Designing a minibinder for a putative glutathione S-transferase

How can a small protein hold a surface that is largely greasy but dotted with charges of both signs? Nonpolar side chains must cover the greasy parts, while polar and charged ones need partners. The target is a putative glutathione S-transferase from Pseudomonadota, and the binder is a 64-residue minibinder.

Target sequence: MAELILHHYELSTFSEKIRSAFGLKKLPWRSVDTPPAPPRPLLMPLTGGYRRIPVLQVGADIYCDTNIILPALERLHPEPTFYPSGSEGLARGLSFAWERAMWIPTIGVISHFIGDMFPAEFIRDRKEGYLGIDISKTAMAPSLPLHLQHLHAQYAWLKSALADGRPFIFGDRPSALDLTCYQTTFLMRKNCPGEVDKLAGLTPLIGWYDRIAALGHGAPLAMSADEAFSIAKAAHPTTPSHLPPNGDPSGLYAGQKVTVTPDDNARVPVTGTLVAADASEIVIHRRDHDAGDLHIHFPRLGFDVVAA

Starting binder, the first template: MEEIRRIAEELRRDLRELKEEYGDGAAFFVAVGDHWVTTYVGSPENLEEVKRKIKERLRRYEER

This is the structural model for those sequences.
């Protein structure tokens, strides 16, 4: 059985989403610590240059973005489901909408409380290589009132969804949407002093937050970046039998050279040969000189795909 | 480049030890050359002591 290998770092809130997903399913996994910014010389050959964290690795199959990692984990380990009560469509759609709405406002809150601690090179990396904006405390300060308005509006529907006393958004069991909303809340509550709860209006959500946090992180076991690289090199990528080979809605076809690029942040293009796609996922093949043959999996939401 | 990477590994080990002593309640960002180490270590009550210990270790690395 191929190991679940997560490339992540402790402060990464999107990594916390996946660590909690391992907790929900009570999964063993291998933990590869990454730097919070490039260079990552043993990971970039595996992803073709995609630089966002986390990245899930299963042999020579590489999953880039949490919104493709969760469906992959569901496929590999269906029980307990991330999508209870028929929630897959809503959980995936609302998770994407939440993440798009909340990322910059949440960074605004983080910068307000701890922006003084950001090293200059970290601020520069986030501006030049990731977010395209200056996240320093001084630069973010004028926008904080609007960031708070947006946070309060988004948390209002979450509070409404939980108002009847249900423990999780879709009822008695936690879902991918709970994990998504949790990771945003984790970023603020873990990094900021307790007054963040009042400032961001989190106090009514603390019980829910604690229930998601209690899922834990499954059973991690450390792995070096070198070992993870060697596993990819020794493996063969799998046939994505869950996808039709020519299911791309725009007519891109298997064997065609394509470029996949995030449409928001860290817009690093990744070029490869289309293996299979549908409206939700695209898989490309790359041959890396050092790591060998790889299948790299991306979600369709949040990514542009063009003929190369 | 390899020496800087080894220093970052030593720093990660040192930070794990400090977590055991001081807790894991505050975010830390530490650079060694072009490498970054980030972790949760310390608390509001002991953060200044943790900062001093980390700065002392960084000073020793810079002297090498």
């Amino acid at each position: 059985m191929a190991e679940l290998i997560l490339h992540h770092y402790e402060l990464s809130t999107f990594s916390e989403k996946i660590r909690s997903a391992f907790g929900l399913k009570k999964l063993p996994w291998r933990s590869v610590d990454t730097p919070p910014a490039p260079p990552r010389p043993l990971l970039m050959p595996l992803t073709g240059g995609y630089r966002r964290i986390p990245v899930l690795q299963v042999g020579a199959d590489i999953y880039c973005d949490t919104n493709i990692i969760l469906p992959a984990l569901e496929r590999l380990h269906p029980e307990p489901t991330f999508y209870p009560s028929g929630s897959e469509g809503l959980a995936r759609g609302l998770s994407f909408a939440w993440e798009r709405a909340m990322w910059i406002p949440t960074i605004g809150v983080i910068s307000h409380f701890i922006g003084d601690m950001f090293p200059a090179e970290f601020i520069r990396d986030r501006k030049e290589g990731y977010l395209g904006i200056d996240i320093s405390k001084t630069a973010m300060a004028p926008s904080l009132p609007l960031h708070l308005q947006h946070l309060h509006a988004q948390y209002a529907w979450l509070k409404s969804a939980l108002a009847d006393g249900r423990p999780f958004i879709f009822g008695d069991r936690p879902s991918a949407l709970d994990l998504t909303c949790y990771q945003t809340t984790f970023l603020m509550r873990k990094n900021c002093p307790g007054e963040v709860d009042k400032l961001a209006g989190l106090t009514p959500l603390i019980g829910w937050y604690d229930r998601i946090a209690a899922l834990g992180h499954g059973a991690p076991l450390a792995m070096s970046a070198d070992e993870a690289f060697s596993i990819a090199k020794a493996a063969h990528p799998t046939t994505p039998s869950h996808l039709p080979p020519n299911g791309d809605p725009s007519g891109l076809y298997a064997g065609q050279k394509v470029t996949v690029t995030p449409d928001d942040n860290a817009r690093v293009p990744v070029t490869g040969t289309l293996v299979a796609a549908d409206a939700s996922e695209i898989v490309i093949h790359r041959r890396d000189h050092d790591a060998g043959d790889l299948h790299i999996h991306f979600p369709r939401l949040g990514f542009d795909v063009v003929a190369a | 480049m390899e020496e800087i990477r080894r220093i970052a590994e030593e720093l990660r080990r040192d930070l794990r030890e400090l977590k055991e002593e001081y807790g894991d309640g505050a975010a830390f960002f530490v650079a060694v050359g072009d490498h970054w180490v980030t972790t949760y270590v310390g608390s509001p009550e002991n953060l200044e002591e943790v900062k001093r210990k980390i700065k002392e270790r960084l000073r020793r690395y810079e002297e090498r």

On the target, Leu11, Phe113, Ile114, Met117, Phe122 and several prolines form the nonpolar areas. Glu10, Asp116 and Glu121 are acidic, Lys137 and Lys190 basic, and Asn191 polar. In the starting binder, Phe29, Trp36 and Tyr40 on two strands supply most of the packing, and Lys19 on helix 1 pairs with target Glu10. Every structure and every binding outcome here is a model's inference; nothing was measured in a laboratory.

1. What happens in trial 1 when the starting template takes F28L on strand 1 and Y40P on strand 2?
Result: The pair is computed to be unfavorable, and the template stays. Binder Phe28 only grazes target Leu11, but Tyr40 packs on Glu10, Leu11, Lys190 and Asn191 and hydrogen-bonds to Asn191. The model finds no reliable placement for the variant. Proline lacks the ring and hydroxyl of tyrosine, which probably contributes, though the two swaps are not separated.

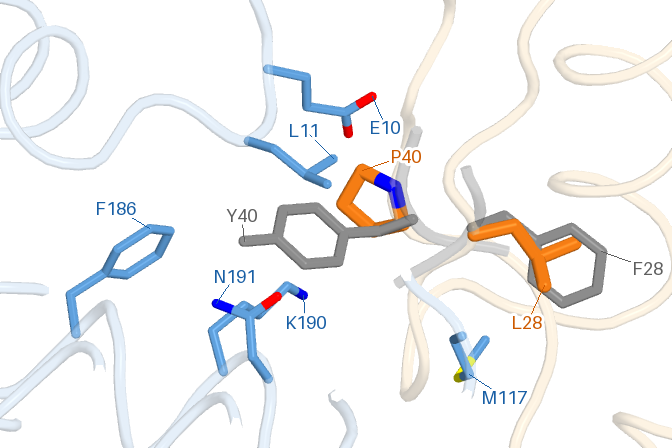
Close-up of F28L and Y40P laid onto the earlier design's pose, with the old side chains gray, the new ones orange, and target residues including Leu11, Lys190 and Asn191 blue. Only one of the repeated predictions is pictured each time, with dashes for its possible hydrogen bonds; the text counts only contacts that most of the models share.

2. What do A27S and A31L on strand 1, with K55R on helix 2, do to the same template in trial 2?
Result: The trio is computed to be highly favorable, and all three swaps enter the template. Ser27 now packs on target Leu11 and hydrogen-bonds to Asn191 through both backbone and side chain. Leu31 packs on Glu121, and Arg55 forms a salt bridge with Asp116 and packs on Met117. The pose shifts, costing Lys19 and Thr39 their contacts with Glu10 and Tyr40 its hydrogen bond. New polar and charged pairings plausibly outweigh those losses, but no single swap can claim the gain.

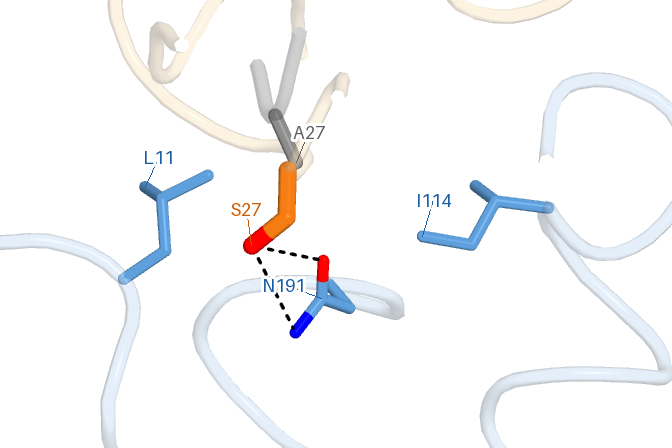
Close-up of A27S with target residues Leu11, Ile114 and Asn191.

3. Can the template take S27W on strand 1 with L47V and K51L on helix 2 in trial 3?
Result: The modelled interaction gets much weaker, so the template is unchanged. Before the swaps, Ser27 bonds to target Asn191, Leu47 packs on Ile114, and Lys51 makes a salt bridge with Asp116 and a hydrogen bond to the backbone of Phe113. Afterwards no dependable pose remains. Leucine cannot replace the charge of Lys51, and tryptophan is far bulkier than serine; either could contribute.

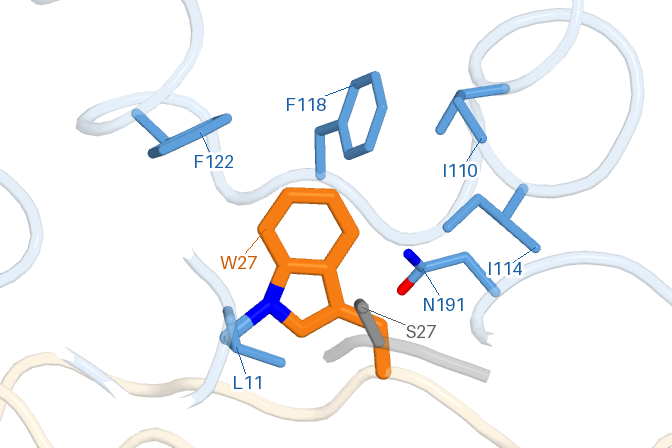
Close-up of S27W with target residues including Leu11, Ile114, Phe122 and Asn191.

4. How does the template respond in trial 4 to D24Y in the loop before strand 1 and L47A on helix 2?
Result: Much weaker binding is predicted, and neither swap is kept. Asp24 has a salt bridge and a backbone hydrogen bond to target Lys190, while Leu47 packs on Ile114. The variant has no trustworthy pose. Tyrosine lacks the negative charge that suits Lys190, and alanine offers less nonpolar surface, so both swaps may hurt.

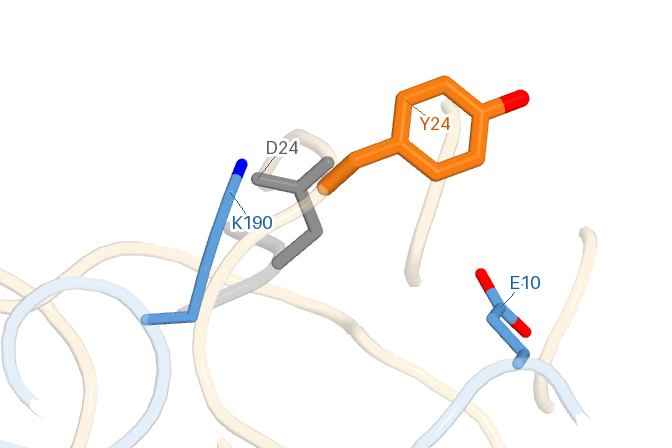
Close-up of D24Y with target residues Glu10 and Lys190.

5. What follows in trial 5 from placing A26Y and F29I on strand 1?
Result: Together they are computed to be favorable, and both join the template. Ala26 merely brushes the target, whereas Tyr26 packs on Phe113, Ile114, Cys192 and Pro193. Ile29 keeps the contacts of Phe29 with Leu11, Pro119 and Phe122 but gives up Pro36, and Trp36 loses Pro119. The larger surface at 26 is a likely source of the gain, though the swaps are not tested apart.

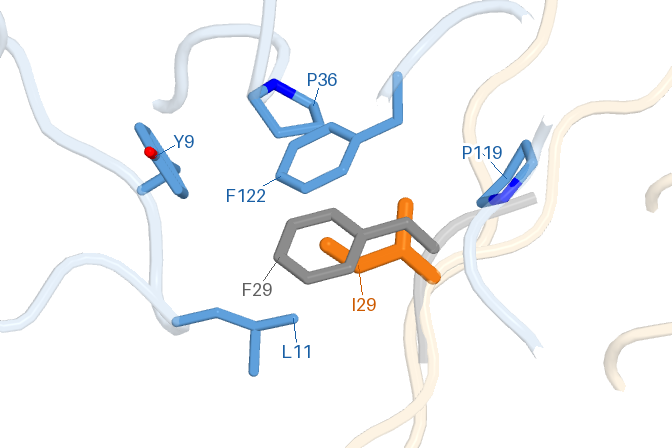
Close-up of F29I with target residues including Leu11, Pro36, Pro119 and Phe122.

6. Does trial 6, with D24E in the loop and T38M on strand 2, alter the template's prospects?
Result: The modelled interaction is essentially unchanged, so the template stays. Glu24 gains a backbone hydrogen bond to target Lys190, which Asp24 only skims in this template. Met38 extends the packing of Thr38 on Leu11 to Tyr9 and Pro36. These extra contacts bring no clear predicted benefit, and the contacts do not say why.

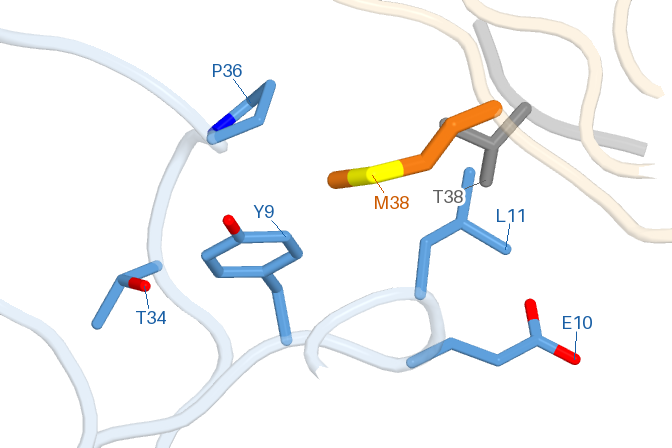
Close-up of T38M with target residues including Tyr9, Leu11 and Pro36.

7. What do S27V and F28Y, neighbors on strand 1, do to the template in trial 7?
Result: The pair is computed to be strongly unfavorable and is dropped. Ser27 shares a backbone hydrogen bond with target Asn191 and packs on Leu11, while Phe28 now packs on Ile114 and Met117. The variant yields no dependable pose. Tyrosine would bring a polar hydroxyl towards a nonpolar pair, a possible cause that remains tangled with the valine swap.

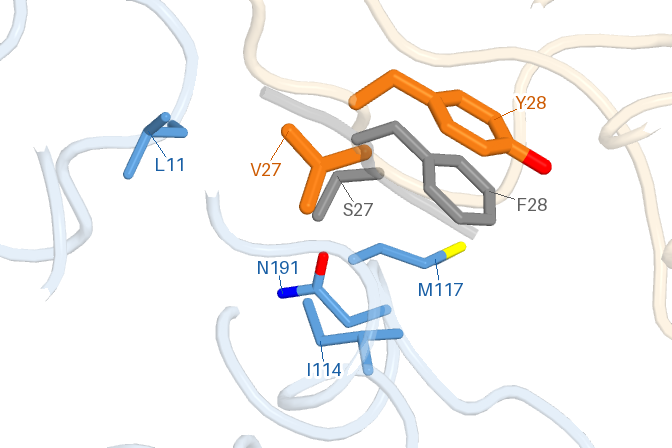
Close-up of S27V and F28Y with target residues Leu11, Ile114, Met117 and Asn191.

8. How does the template fare in trial 8 with G25K in the loop and Y26A and I29F on strand 1?
Result: The modelled interaction gets much weaker, and the template is kept. Lys25 sits near target Lys190, a like charge. Ala26 loses all the packing of Tyr26, keeping only a backbone hydrogen bond to Lys190. Phe29 actually touches more, adding Pro36 and Phe118, so lost packing at 26 and charge repulsion at 25 are the likelier causes.

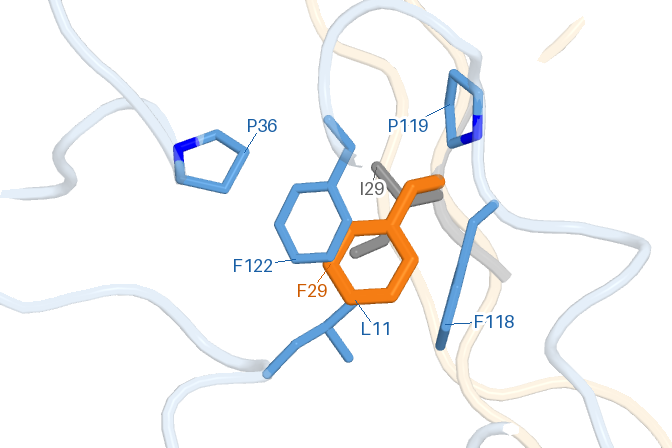
Close-up of I29F with target residues Leu11, Pro36, Phe118, Pro119 and Phe122.

9. What becomes of strand 1 in trial 9, when the template takes Y26H, S27A and F28M?
Result: This trio is computed to be far less favorable, and none of it is carried forward. His26 keeps only Pro193 of the target residues Tyr26 packs on. Ala27 still packs on Leu11 but loses the hydrogen bond with Asn191, and Met28 only brushes Leu11. Thr39 gains a hydrogen bond to Glu10, which does not compensate. Lost nonpolar packing fits the drop.

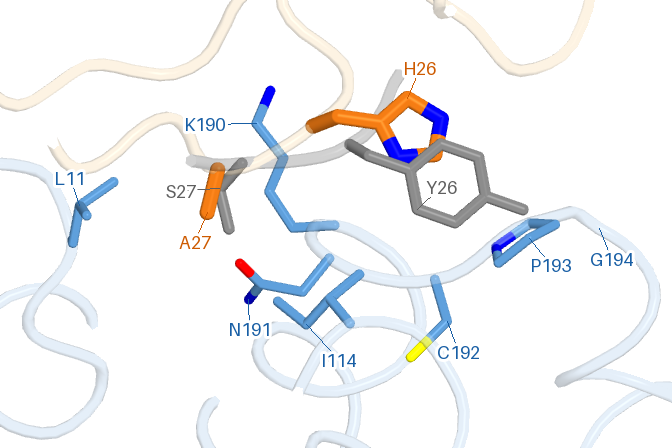
Close-up of Y26H and S27A with target residues including Leu11, Ile114, Asn191 and Pro193.

10. Can the template absorb F28M on strand 1 with L47E and R55A on helix 2 in trial 10?
Result: A large loss is predicted, and the template stands. Phe28 packs on target Ile114 and Met117, Leu47 lightly touches Phe113 and Ile114, and Arg55 has its salt bridge with Asp116. No reliable pose survives the swaps. Alanine removes the charge that pairs with Asp116, and glutamate puts one beside nonpolar residues; their shares are unknown.

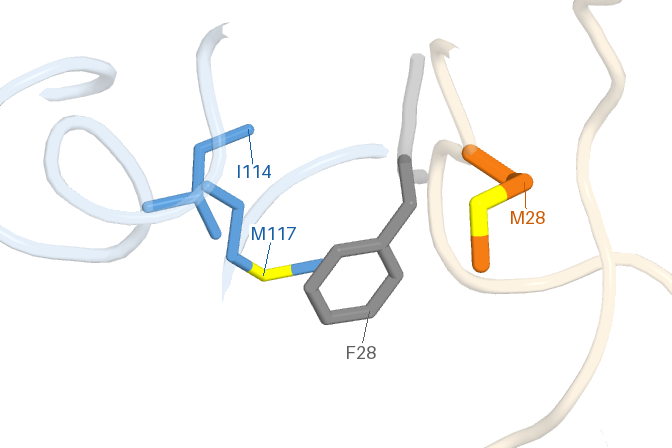
Close-up of F28M with target residues Ile114 and Met117.

11. What do S27R on strand 1, Y40L on strand 2 and P44H in a loop do to the template in trial 11?
Result: Together they are computed to be strongly unfavorable, and the template is unchanged. Arg27 keeps the bonding to target Asn191 and adds a salt bridge with Glu10. Leu40, however, only grazes Lys190 and loses the packing and hydrogen bond of Tyr40, while His44 no longer packs on Gly194. The losses at 40 and 44 seem to outweigh the new charge pair.

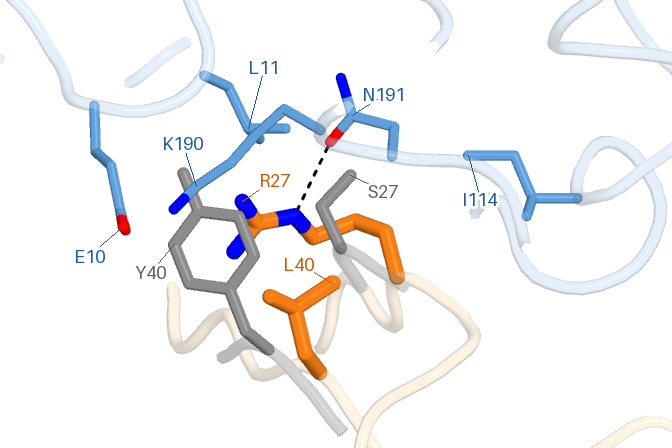
Close-up of S27R and Y40L with target residues Glu10, Leu11, Ile114, Lys190 and Asn191.

12. What does trial 12 show when R16E on helix 1 joins D24E and T38M on the template?
Result: The modelled interaction gets stronger, and all three swaps enter the template. Met38 packs on target Glu10 and Leu11, and Glu24 has no steady contact. Trial 6 tests D24E and T38M without R16E and finds no clear change, so the gain points to R16E, alone or in combination. Yet residue 16 touches nothing steadily before or after, and the contacts leave its effect unexplained.

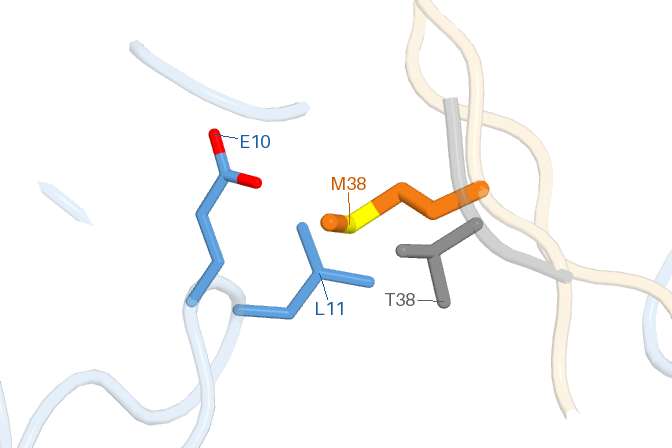
Close-up of T38M with target residues Glu10 and Leu11.

13. How does the template respond in trial 13 to G25L in the loop, Y26Q on strand 1 and K51V on helix 2?
Result: Far weaker binding is predicted, and the swaps are discarded. Tyr26 packs on target Phe113, Ile114 and Cys192, and Lys51 pairs with Asp116. The variant has no pose to rely on. Glutamine lacks an aromatic ring and valine lacks a charge, so either loss may matter.

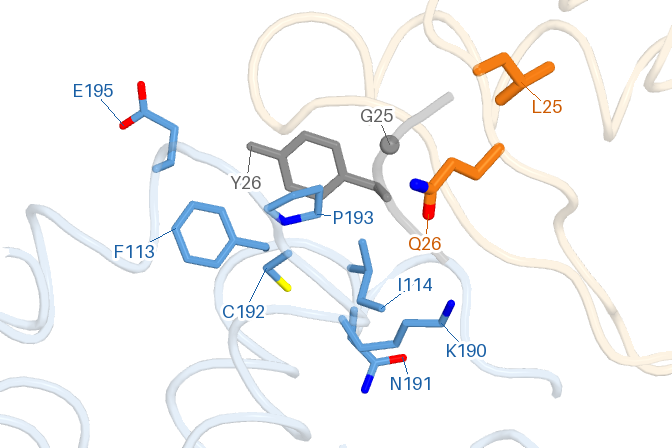
Close-up of G25L and Y26Q laid onto the earlier design's pose, with target residues including Phe113, Ile114, Asn191 and Cys192.

14. What happens in trial 14 with G25A in the loop, Y26M on strand 1 and R55Y on helix 2?
Result: The trio is computed to be highly unfavorable, and the template remains. Gly25 has only slight contact with the target, but Tyr26 packs well and Arg55 holds Asp116. Again no placement is dependable. Tyrosine at 55 cannot supply arginine's positive charge, a probable but unisolated cause.

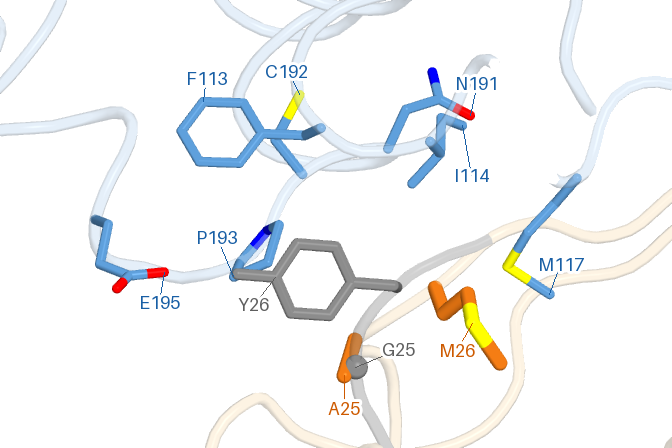
Close-up of G25A and Y26M with target residues including Phe113, Ile114, Asn191 and Cys192.

The best design is therefore the template from trial 12, predicted to bind far better than the starting binder.

Final binder: MEEIRRIAEELRRDLEELKEEYGEGYSFIVLVGDHWVMTYVGSPENLEEVKRKIRERLRRYEER

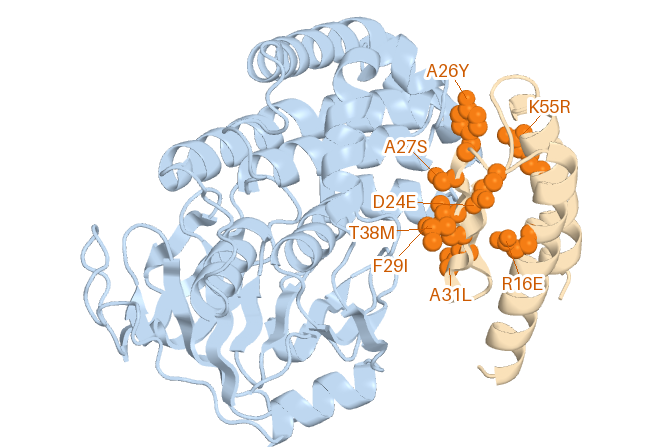
The whole final complex, with the target pale blue, the binder pale orange, and the side chains that differ from the start shown as orange spheres.

What does this target want from a binder? The predictions favor a strand 1 that alternates roles closely. Position 26 favors tyrosine against target Phe113, Ile114 and Cys192; alanine, histidine, glutamine and methionine all appear in losing trials. Position 27 favors small, polar serine beside Asn191, and position 28 favors phenylalanine against Ile114 and Met117. Isoleucine at 29 and leucine at 31 add nonpolar contact, although phenylalanine at 29 is not ruled out.

On strand 2, Tyr40 does both jobs, packing and hydrogen bonding, and proline and leucine there both accompany losses. Met38 is acceptable, without clear benefit of its own. On helix 2, the predictions favor positive charge at 51 and 55 to meet Asp116, and leucine at 47.

What is best avoided? Uncharged replacements at 51 or 55, polar or shrunken ones at 26, and any of the tried replacements for Gly25. Most of these swaps were tried in company, so each lesson is a leaning, not a proof.